# Helix by helix against a DUF123 domain: a design review

The target is the DUF123 domain-containing protein from a Deltaproteobacteria bacterium.

Target sequence: MVNHRSISSDNLSRSKGQNKSTHKSPIVVDNKPGKNCFPGFLPVISYQLIIKLSQESMIKVGRLGEFHFPAGWYIYTGSARRNVSARIKRHSSKVKKLGWHIDYLLASPYSEIVEIKKSLIPECELNQGTPGIVIIKGFGASDCKNKCKSHLKYLGTSWR

Starting minibinder sequence: MESDEEIFKETMYDWFRVFANKFKRNKKRAKKLARYFLRLAKKYGLLKRAKRDFNKKYKKEKSSKKLIKFFNKIVEEVKKE

Modelled complex:
């Protein structure tokens, strides 16, 4: 019944095949008899991290370059096909091998994840509907098929 | 672990914001997204609440008359499925 390309975050979402997301997901799980309208669809949960950066910082973000991050509040949008809880726990850890762009921001001792929101809204649509200023183009979205400029947005010095 | 229904309920206003944003840019895509949302709402017995809350959120904005009409039309289509 879903006629949209993906549904992610704290909400159920659909897999687009092997190369369309951050991770391959070889297993299709049917969790509810009689309620599965999407054969072959893997649930994808979108999530948003609300991040406080307590001090302005110069941060090298992988191969993207080095950027000035103003102090204040940030929102990052991502998704996971499986085990979104494990993905979120990894984000909360300061001890990890840096791979994703978000890892470099979260490695800062001045950064703190303050809130985590899950969603069934597809990752790119959730991100496109999220307010904020793009500071680092290509952050978490360099080849986004929906032309997102960034999956990290600056919310300013106040958030509530 | 939160159920999908719980996640849906907690994020309903995020859905509204996403629809409103997409409606401005691509009405064809906005319709697909709204149908997906409203079918989930119907599945969880929340279709009436979704309509009520969406209308309440946007009724005070005179510039949102077209958005409200667009959304409400899709609610009626989903009701009939």
């Amino acid at each position: 019944m879903v006629n949209h390309r993906s549904i992610s975050s704290d909400n159920l979402s659909r897999s687009k095949g092997q190369n369309k997301s951050t991770h391959k997901s070889p297993i299709v799980v049917d969790n509810k008899p009689g309620k599965n309208c999407f054969p072959g669809f893997l649930p994808v949960i979108s999530y948003q991290l609300i991040i406080k950066l307590s001090q302005e910082s110069m941060i090298k973000v992988g191969r993207l370059g080095e950027f000035h991050f103003p102090a204040g509040w940030y929102i990052y949008t991502g998704s996971a096909r499986r085990n979104v809880s494990a993905r979120i726990k990894r984000h909360s850890s300061k001890v990890k091998k840096l791979g994703w762009h978000i890892d470099y921001l979260l490695a800062s001792p001045y950064s703190e994840i303050v809130e985590i929101k899950k969603s069934l809204i597809p990752e790119c649509e959730l991100n496109q509907g999220t307010p904020g200023i793009v500071i680092i183009k290509g952050f978490g979205a360099s080849d986004c098929k929906n032309k997102c400029k960034s999956h990290l947005k600056y919310l300013g010095t106040s958030w509530r | 672990m939160e159920s999908d229904e719980e996640i849906f309920k907690e994020t309903m206003y995020d859905w509204f914001r996403v629809f409103a944003n997409k409606f401005k840019r691509n009405k064809k895509r906005a319709k697909k997204l709204a149908r997906y949302f409203l079918r989930l709402a119907k599945k969880y017995g929340l279709l009436k609440r979704a309509k009520r809350d969406f209308n309440k959120k946007y009724k005070k904005e005179k510039s949102s008359k077209k958005l409200i009409k667009f959304f409400n039309k899709i609610v009626e289509e989903v009701k009939k499925e």

Every structure and every verdict on binding below comes from computed interface scores; nothing here has been measured in an experiment.

## The Gly129 end and the outer positions of helix 2

The first variant carries R17L in helix 1 and K32A in helix 2 of the binder. The modelled interface holds level, and the starting design remains the parent. In the parent, the side chain of Arg17 hydrogen-bonds to the backbone of the target's Gly129. Leu17 has no polar group to do this and finds no lasting contact of its own. Position 32 is free of the target before and after. The pose shifts, and the binder's Lys22 now also rests against the target's Glu125, which may offset the lost hydrogen bond.

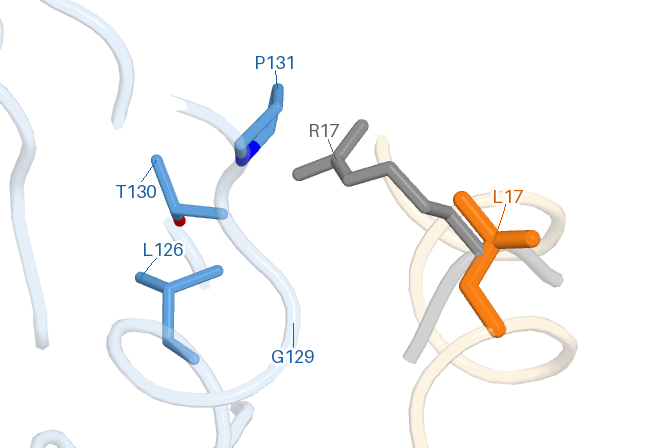
Close-up of R17L, with the old side chain in gray, the new one in orange and the target's Leu126, Gly129, Thr130 and Pro131 in blue. Here and below, any dashes link polar atoms that lie close in one sampled model; the text counts only contacts that most of the models share.

The next variant makes a single replacement, K43F, in helix 2. The modelled interface deteriorates, so Lys43 stays. In the parent, Lys43 has no settled partner on the target, and the prediction does not place the Phe43 variant reliably enough to read its contacts. The contacts therefore don't explain the result. What is certain is that the replacement trades a positive charge for a large hydrophobic ring.

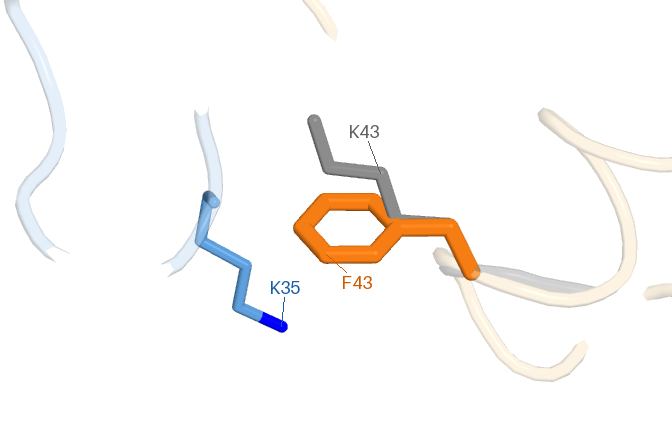
Close-up of K43F, drawn in the parent's pose, with the target's Lys35.

Another variant combines F8Y in helix 1 with R29G in helix 2. It deteriorates too, and neither replacement is kept. Phe8 has no steady contact in the parent, while Arg29 only grazes the target's Glu125. The variant's pose is too uncertain to show what Tyr8 or Gly29 does. Losing a positive charge near an acidic target residue may contribute, but the two replacements come together and cannot be separated.

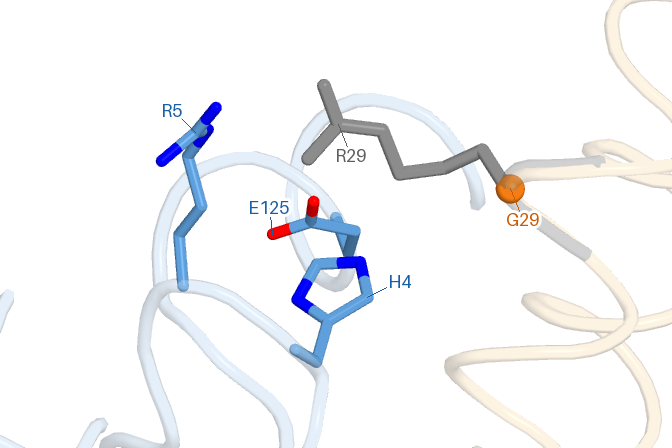
Close-up of R29G, drawn in the parent's pose, with the target's His4, Arg5 and Glu125.

## The Leu120 side of helix 1

W15M in helix 1 is paired with K32N in helix 2. The modelled interface stays about where it was, and the parent is unchanged. Trp15 lies over the target's Leu120 and Ile121, and Met15 covers the same two residues, which suggests that this patch accepts either hydrophobic side chain. Asn32, like Lys32, has no steady contact. As the pose shifts, the binder's Asp4 leaves Leu120, while Tyr36 gains a hydrogen bond to that residue's backbone.

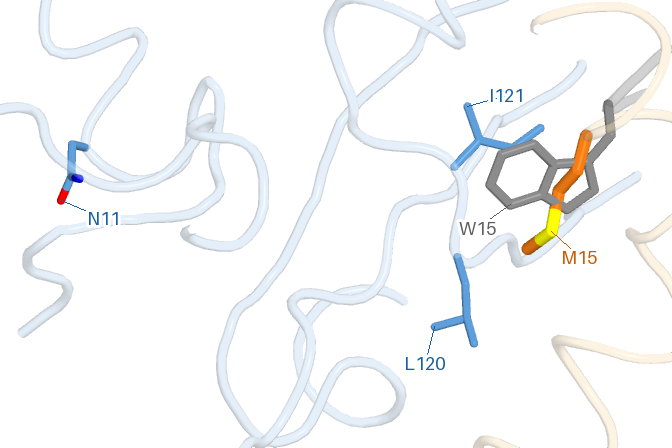
Close-up of W15M, with the target's Asn11, Leu120 and Ile121.

The following variant changes only the start of helix 1, with D4L. Here the modelled interface improves, and Leu4 is carried forward in the new parent. Asp4 sits against the target's Leu120, a poor match for a charged side chain. Leu4 keeps that neighbor and reaches Pro43 as well. The likely reason for the gain is that a hydrophobic side chain suits these nonpolar neighbors better than an acid does. The pose also adjusts, bringing the binder's Tyr36 against the target's Pro122.

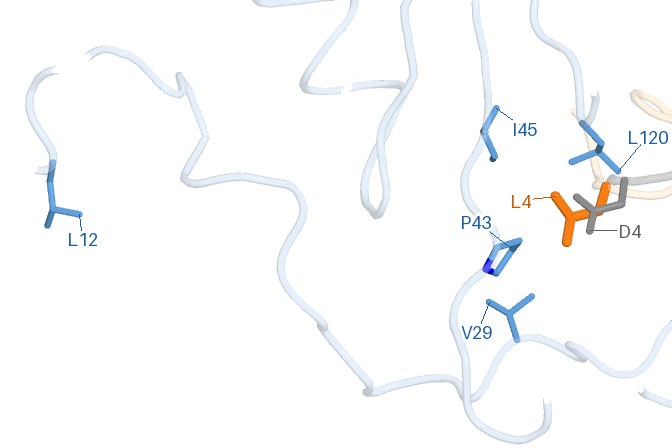
Close-up of D4L, with the target's Leu12, Val29, Pro43, Ile45 and Leu120.

## Helix 2 over Pro122 and Glu125

This variant joins two helix 2 replacements, L33K and R39L. The modelled interface deteriorates sharply, and the parent keeps Leu33 and Arg39. Leu33 rests on the target's Pro122 and Glu125; Arg39 lightly brushes Gly34 and Lys35. No trustworthy pose is predicted for the variant, so its new contacts remain unknown. One plausible cause is the loss of hydrophobic cover at position 33, though the change at 39 could matter as much.

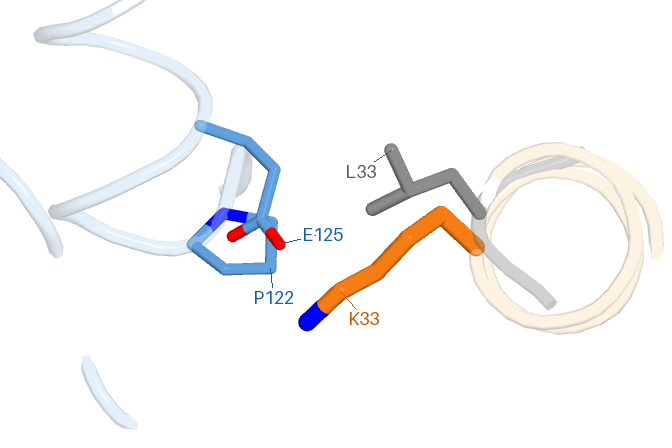
Close-up of L33K, drawn in the parent's pose, with the target's Pro122 and Glu125.

## The middle and tip of helix 1

T11D and V18I are both in helix 1. Together they improve the modelled interface, and both enter the parent. Thr11 only sits against the target's Ser119. Asp11 keeps that contact, touches Ile121, and adds hydrogen bonds to Ser119 and to the backbone of Leu120. Ile18 stays against Ile121 and Glu125 but gives up Val18's contact with Leu126. The new hydrogen bonds at position 11 are the clearest visible gain, although the trial does not isolate their effect from that of Ile18.

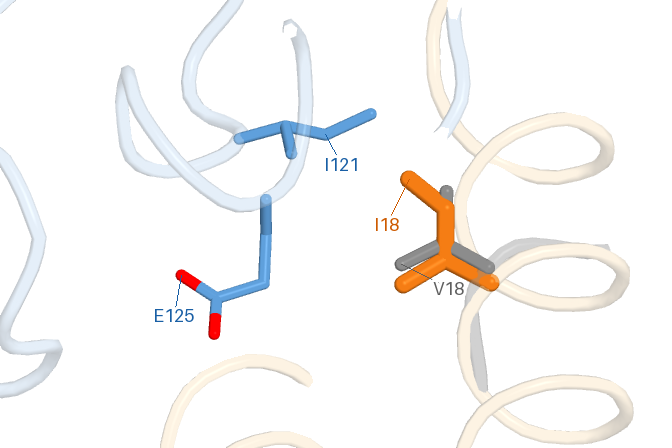
Close-up of V18I, with the old binder laid onto the new pose and the target's Ile121 and Glu125.

S3R, alone in the loop ahead of helix 1, comes next. It leaves the modelled interface essentially unchanged, and Ser3 is retained. Neither Ser3 nor Arg3 makes a lasting contact with the target, even though the pose moves a little. A longer, positively charged side chain seems to find nothing useful to hold here.

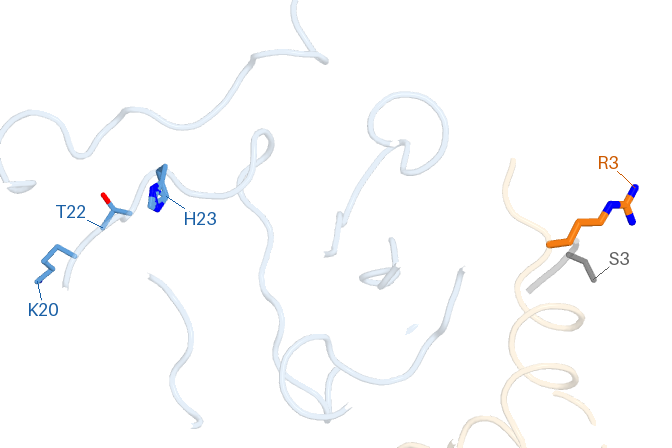
Close-up of S3R, with the target's Lys20, Thr22 and His23.

Two more helix 1 replacements, E5H and I7S, are made together. The modelled interface becomes far worse, and the parent keeps Glu5 and Ile7. Position 5 has no steady contact in either version. Ile7 covers the target's Lys118, Ser119 and Leu120, whereas Ser7 retains only Leu120. The binder's Leu40, in helix 2, also comes away from Leu120. The small, polar serine probably leaves too little hydrophobic surface here, though E5H is not ruled out as a contributor.

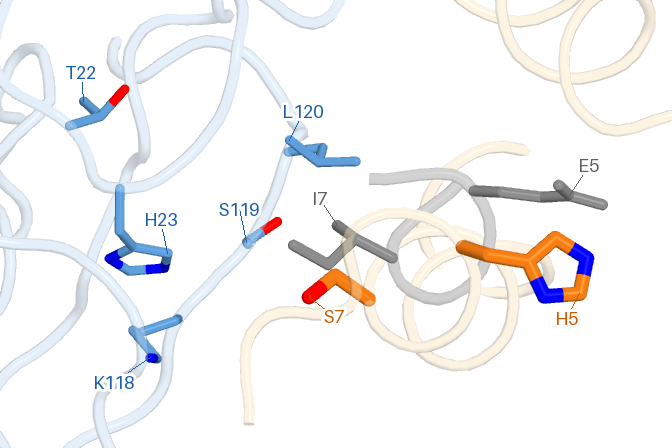
Close-up of I7S and E5H, with the target's Thr22, His23, Lys118, Ser119 and Leu120.

## Both helices around Ile121

N21M in helix 1 and L33F in helix 2 are introduced together. The modelled interface improves, and the parent takes up both. Asn21 has no steady contact in the parent, but Met21 lies against the target's Gly129. Phe33 keeps Leu33's contact with Glu125 and adds Ile121. There is a price: Asp11 leaves Ile121, Lys22 loses its hydrogen bond to Gln128, and Tyr36 loses the one to the backbone of Leu120. Added hydrophobic contact may outweigh these losses, but the credit cannot be divided between the two replacements.

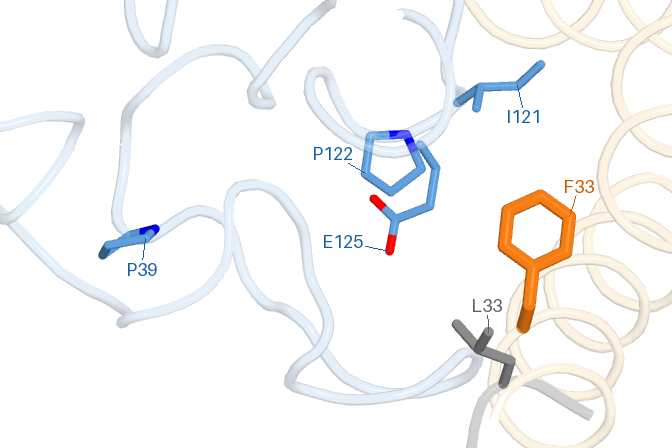
Close-up of L33F, with the target's Pro39, Ile121, Pro122 and Glu125.

A triple variant brings M1E at the leading end, D14T in helix 1 and F37M in helix 2. The modelled interface improves again, and all three replacements join the parent. Met1 merely skims the target's Ser85 and Lys118, and Glu1 has no lasting contact. Asp14 gives up a salt bridge with the target's Lys117, yet Thr14 settles against Ile121. Met37 reaches Ile121 too, where Phe37 has no steady partner. Asp11 regains its contact with Ile121, while Trp15 lets go of Leu120. Closer cover of Ile121 is a reasonable explanation, but no single replacement can claim it.

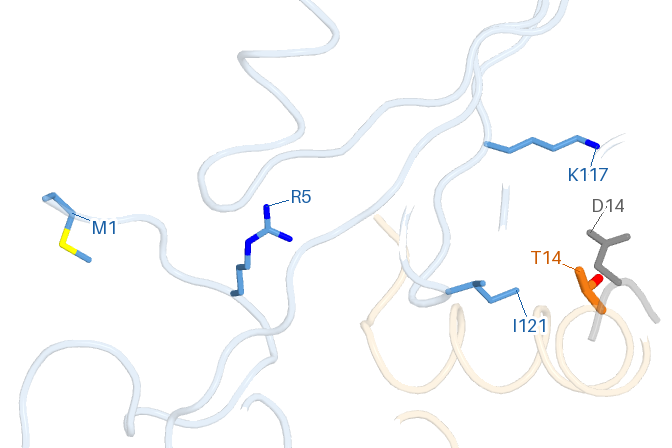
Close-up of D14T, with the target's Met1, Arg5, Lys117 and Ile121.

## The Glu125 and Pro122 edges

K22R in helix 1 is combined with Y36R in helix 2. This variant deteriorates, so Lys22 and Tyr36 remain. Arg22 looks favorable by itself: it stays against the target's Glu125 and adds a salt bridge to it, plus a hydrogen bond to Gln128. Arg36, however, keeps Tyr36's contact with Pro122 but loses the one with Asn36. Replacing an aromatic ring with a charged chain at position 36 may cost more than position 22 gains, though the pairing leaves that unproven.

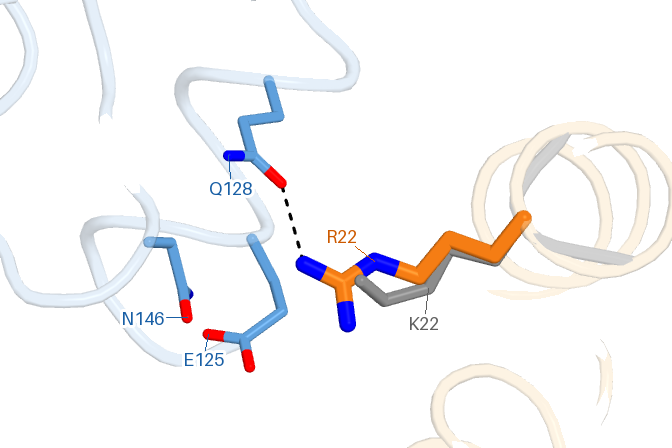
Close-up of K22R, with the old binder laid onto the new pose and the target's Glu125, Gln128 and Asn146.

## Ile7, Leu4, Arg17 and Asp11 along helix 1

Here I7T in helix 1 is joined by M37F and K42L in helix 2. The modelled interface becomes far worse, and none of the three is adopted. Thr7 touches only the target's Ser119, without Ile7's cover of Lys118 and Leu120. Phe37, a return to the starting residue, loses Met37's contact with Ile121. Position 42 has no steady contact either way. Trp15 regains Leu120, but Asp11 loses its hydrogen bond to that residue's backbone. Reduced hydrophobic contact at 7 and 37 fits the result, with the shares unknown.

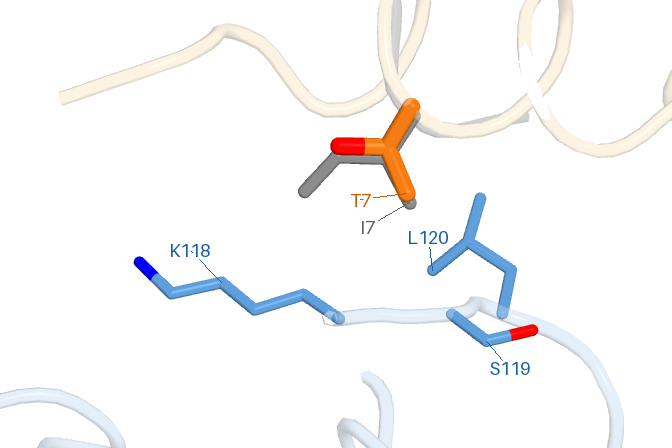
Close-up of I7T, with the target's Lys118, Ser119 and Leu120.

L4K and R17F, both in helix 1, form the next variant. The modelled interface deteriorates, and the parent stands. Leu4 sits against the target's Pro43, Ile45 and Leu120; Lys4 keeps the latter two but not Pro43. Phe17 cannot replace the hydrogen bond from Arg17's side chain to the backbone of Gly129, and it makes no steady contact instead. A charged group among nonpolar neighbors and a missing polar contact are both plausible costs.

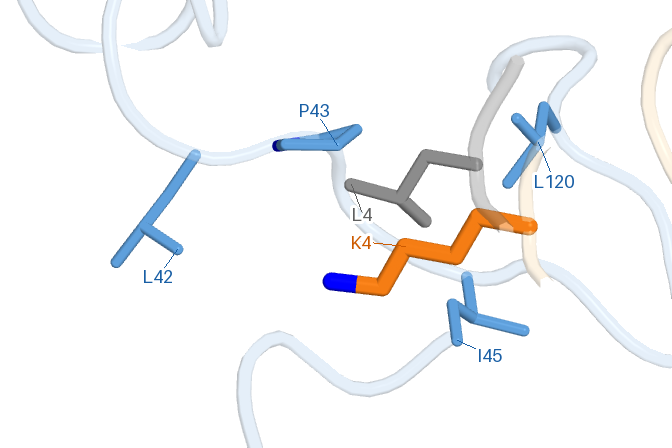
Close-up of L4K, with the target's Leu42, Pro43, Ile45 and Leu120.

I7M is paired with R17Y, again in helix 1. The modelled interface falls far below the parent's, which keeps Ile7 and Arg17. In that parent, Ile7 covers Lys118, Ser119 and Leu120, and Arg17 holds the backbone of Gly129. The variant has no dependable predicted pose, so the fate of these contacts is unclear. Methionine is hydrophobic too, so loss of greasy character alone does not explain the drop.

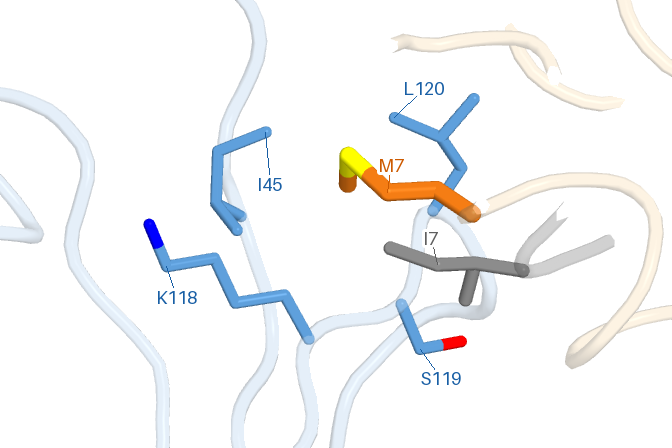
Close-up of I7M, with the target's Ile45, Lys118, Ser119 and Leu120.

D11E in helix 1 and R39P in helix 2 make up the last variant. The modelled interface is far worse, and the parent keeps Asp11 and Arg39. Glu11 reproduces all of Asp11's contacts, including the hydrogen bonds to Ser119 and to the backbone of Leu120. Pro39 only skims the target's Cys37, which Arg39 covers more fully. Since proline fits poorly inside a helix, R39P is the likelier source of the trouble, but the longer acid at 11 is not cleared.

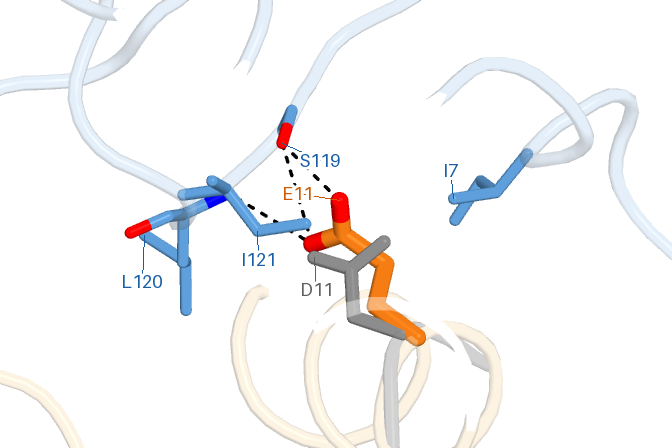
Close-up of D11E, with the old binder laid onto the new pose and the target's Ile7, Ser119, Leu120 and Ile121.

The overall best is therefore the parent carrying M1E, D4L, T11D, D14T, V18I, N21M, L33F and F37M. Its modelled interface is far better than that of the starting design, and its pose is predicted with confidence.

Final minibinder sequence: EESLEEIFKEDMYTWFRIFAMKFKRNKKRAKKFARYMLRLAKKYGLLKRAKRDFNKKYKKEKSSKKLIKFFNKIVEEVKKE

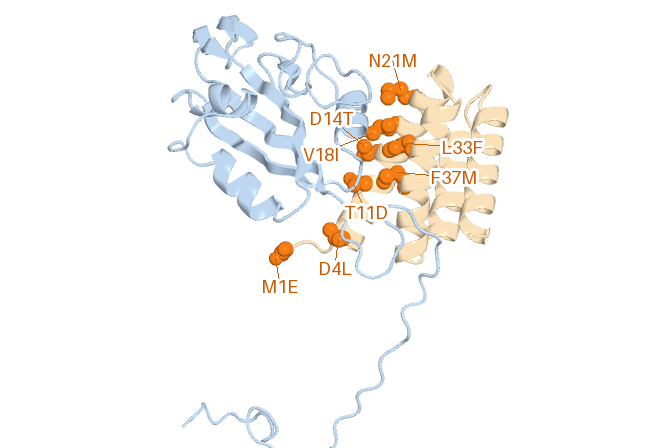
The whole final complex, with the target in pale blue, the binder in pale orange and the side chains that differ from the start as orange spheres.

## What this target wants from a binder

The predictions favor a hydrophobic strip on helix 1 facing the target's Leu120 and Ile121. Leucine at position 4 has the cleanest support, because D4L improves the model on its own. Isoleucine at 7 is the safest choice: serine, threonine and methionine all appear in much weaker variants, though always with other replacements. Position 15 seems to accept tryptophan or methionine.

Within that strip, position 11 favors a short acid that can hydrogen-bond to Ser119 and the backbone of Leu120. Arginine at 17 can do the same for the backbone of Gly129. Its value is less certain, since leucine there costs nothing overall in an early variant, while phenylalanine and tyrosine appear only in weaker pairs.

Helix 2 should supply hydrophobic cover, with phenylalanine at 33 and methionine at 37 near Ile121, and tyrosine at 36 beside Pro122. Keep arginine at 39 and lysine at 43; K43F is unfavorable by itself. Near Glu125, a positive charge at 22 is sensible, and K22R deserves a test without Y36R.

The predictions advise against charge at positions 4 and 33, small polar side chains at 7, and proline at 39. Position 3 offers little to gain from arginine. Most of these lessons come from combined replacements, so testing them singly is the natural next step.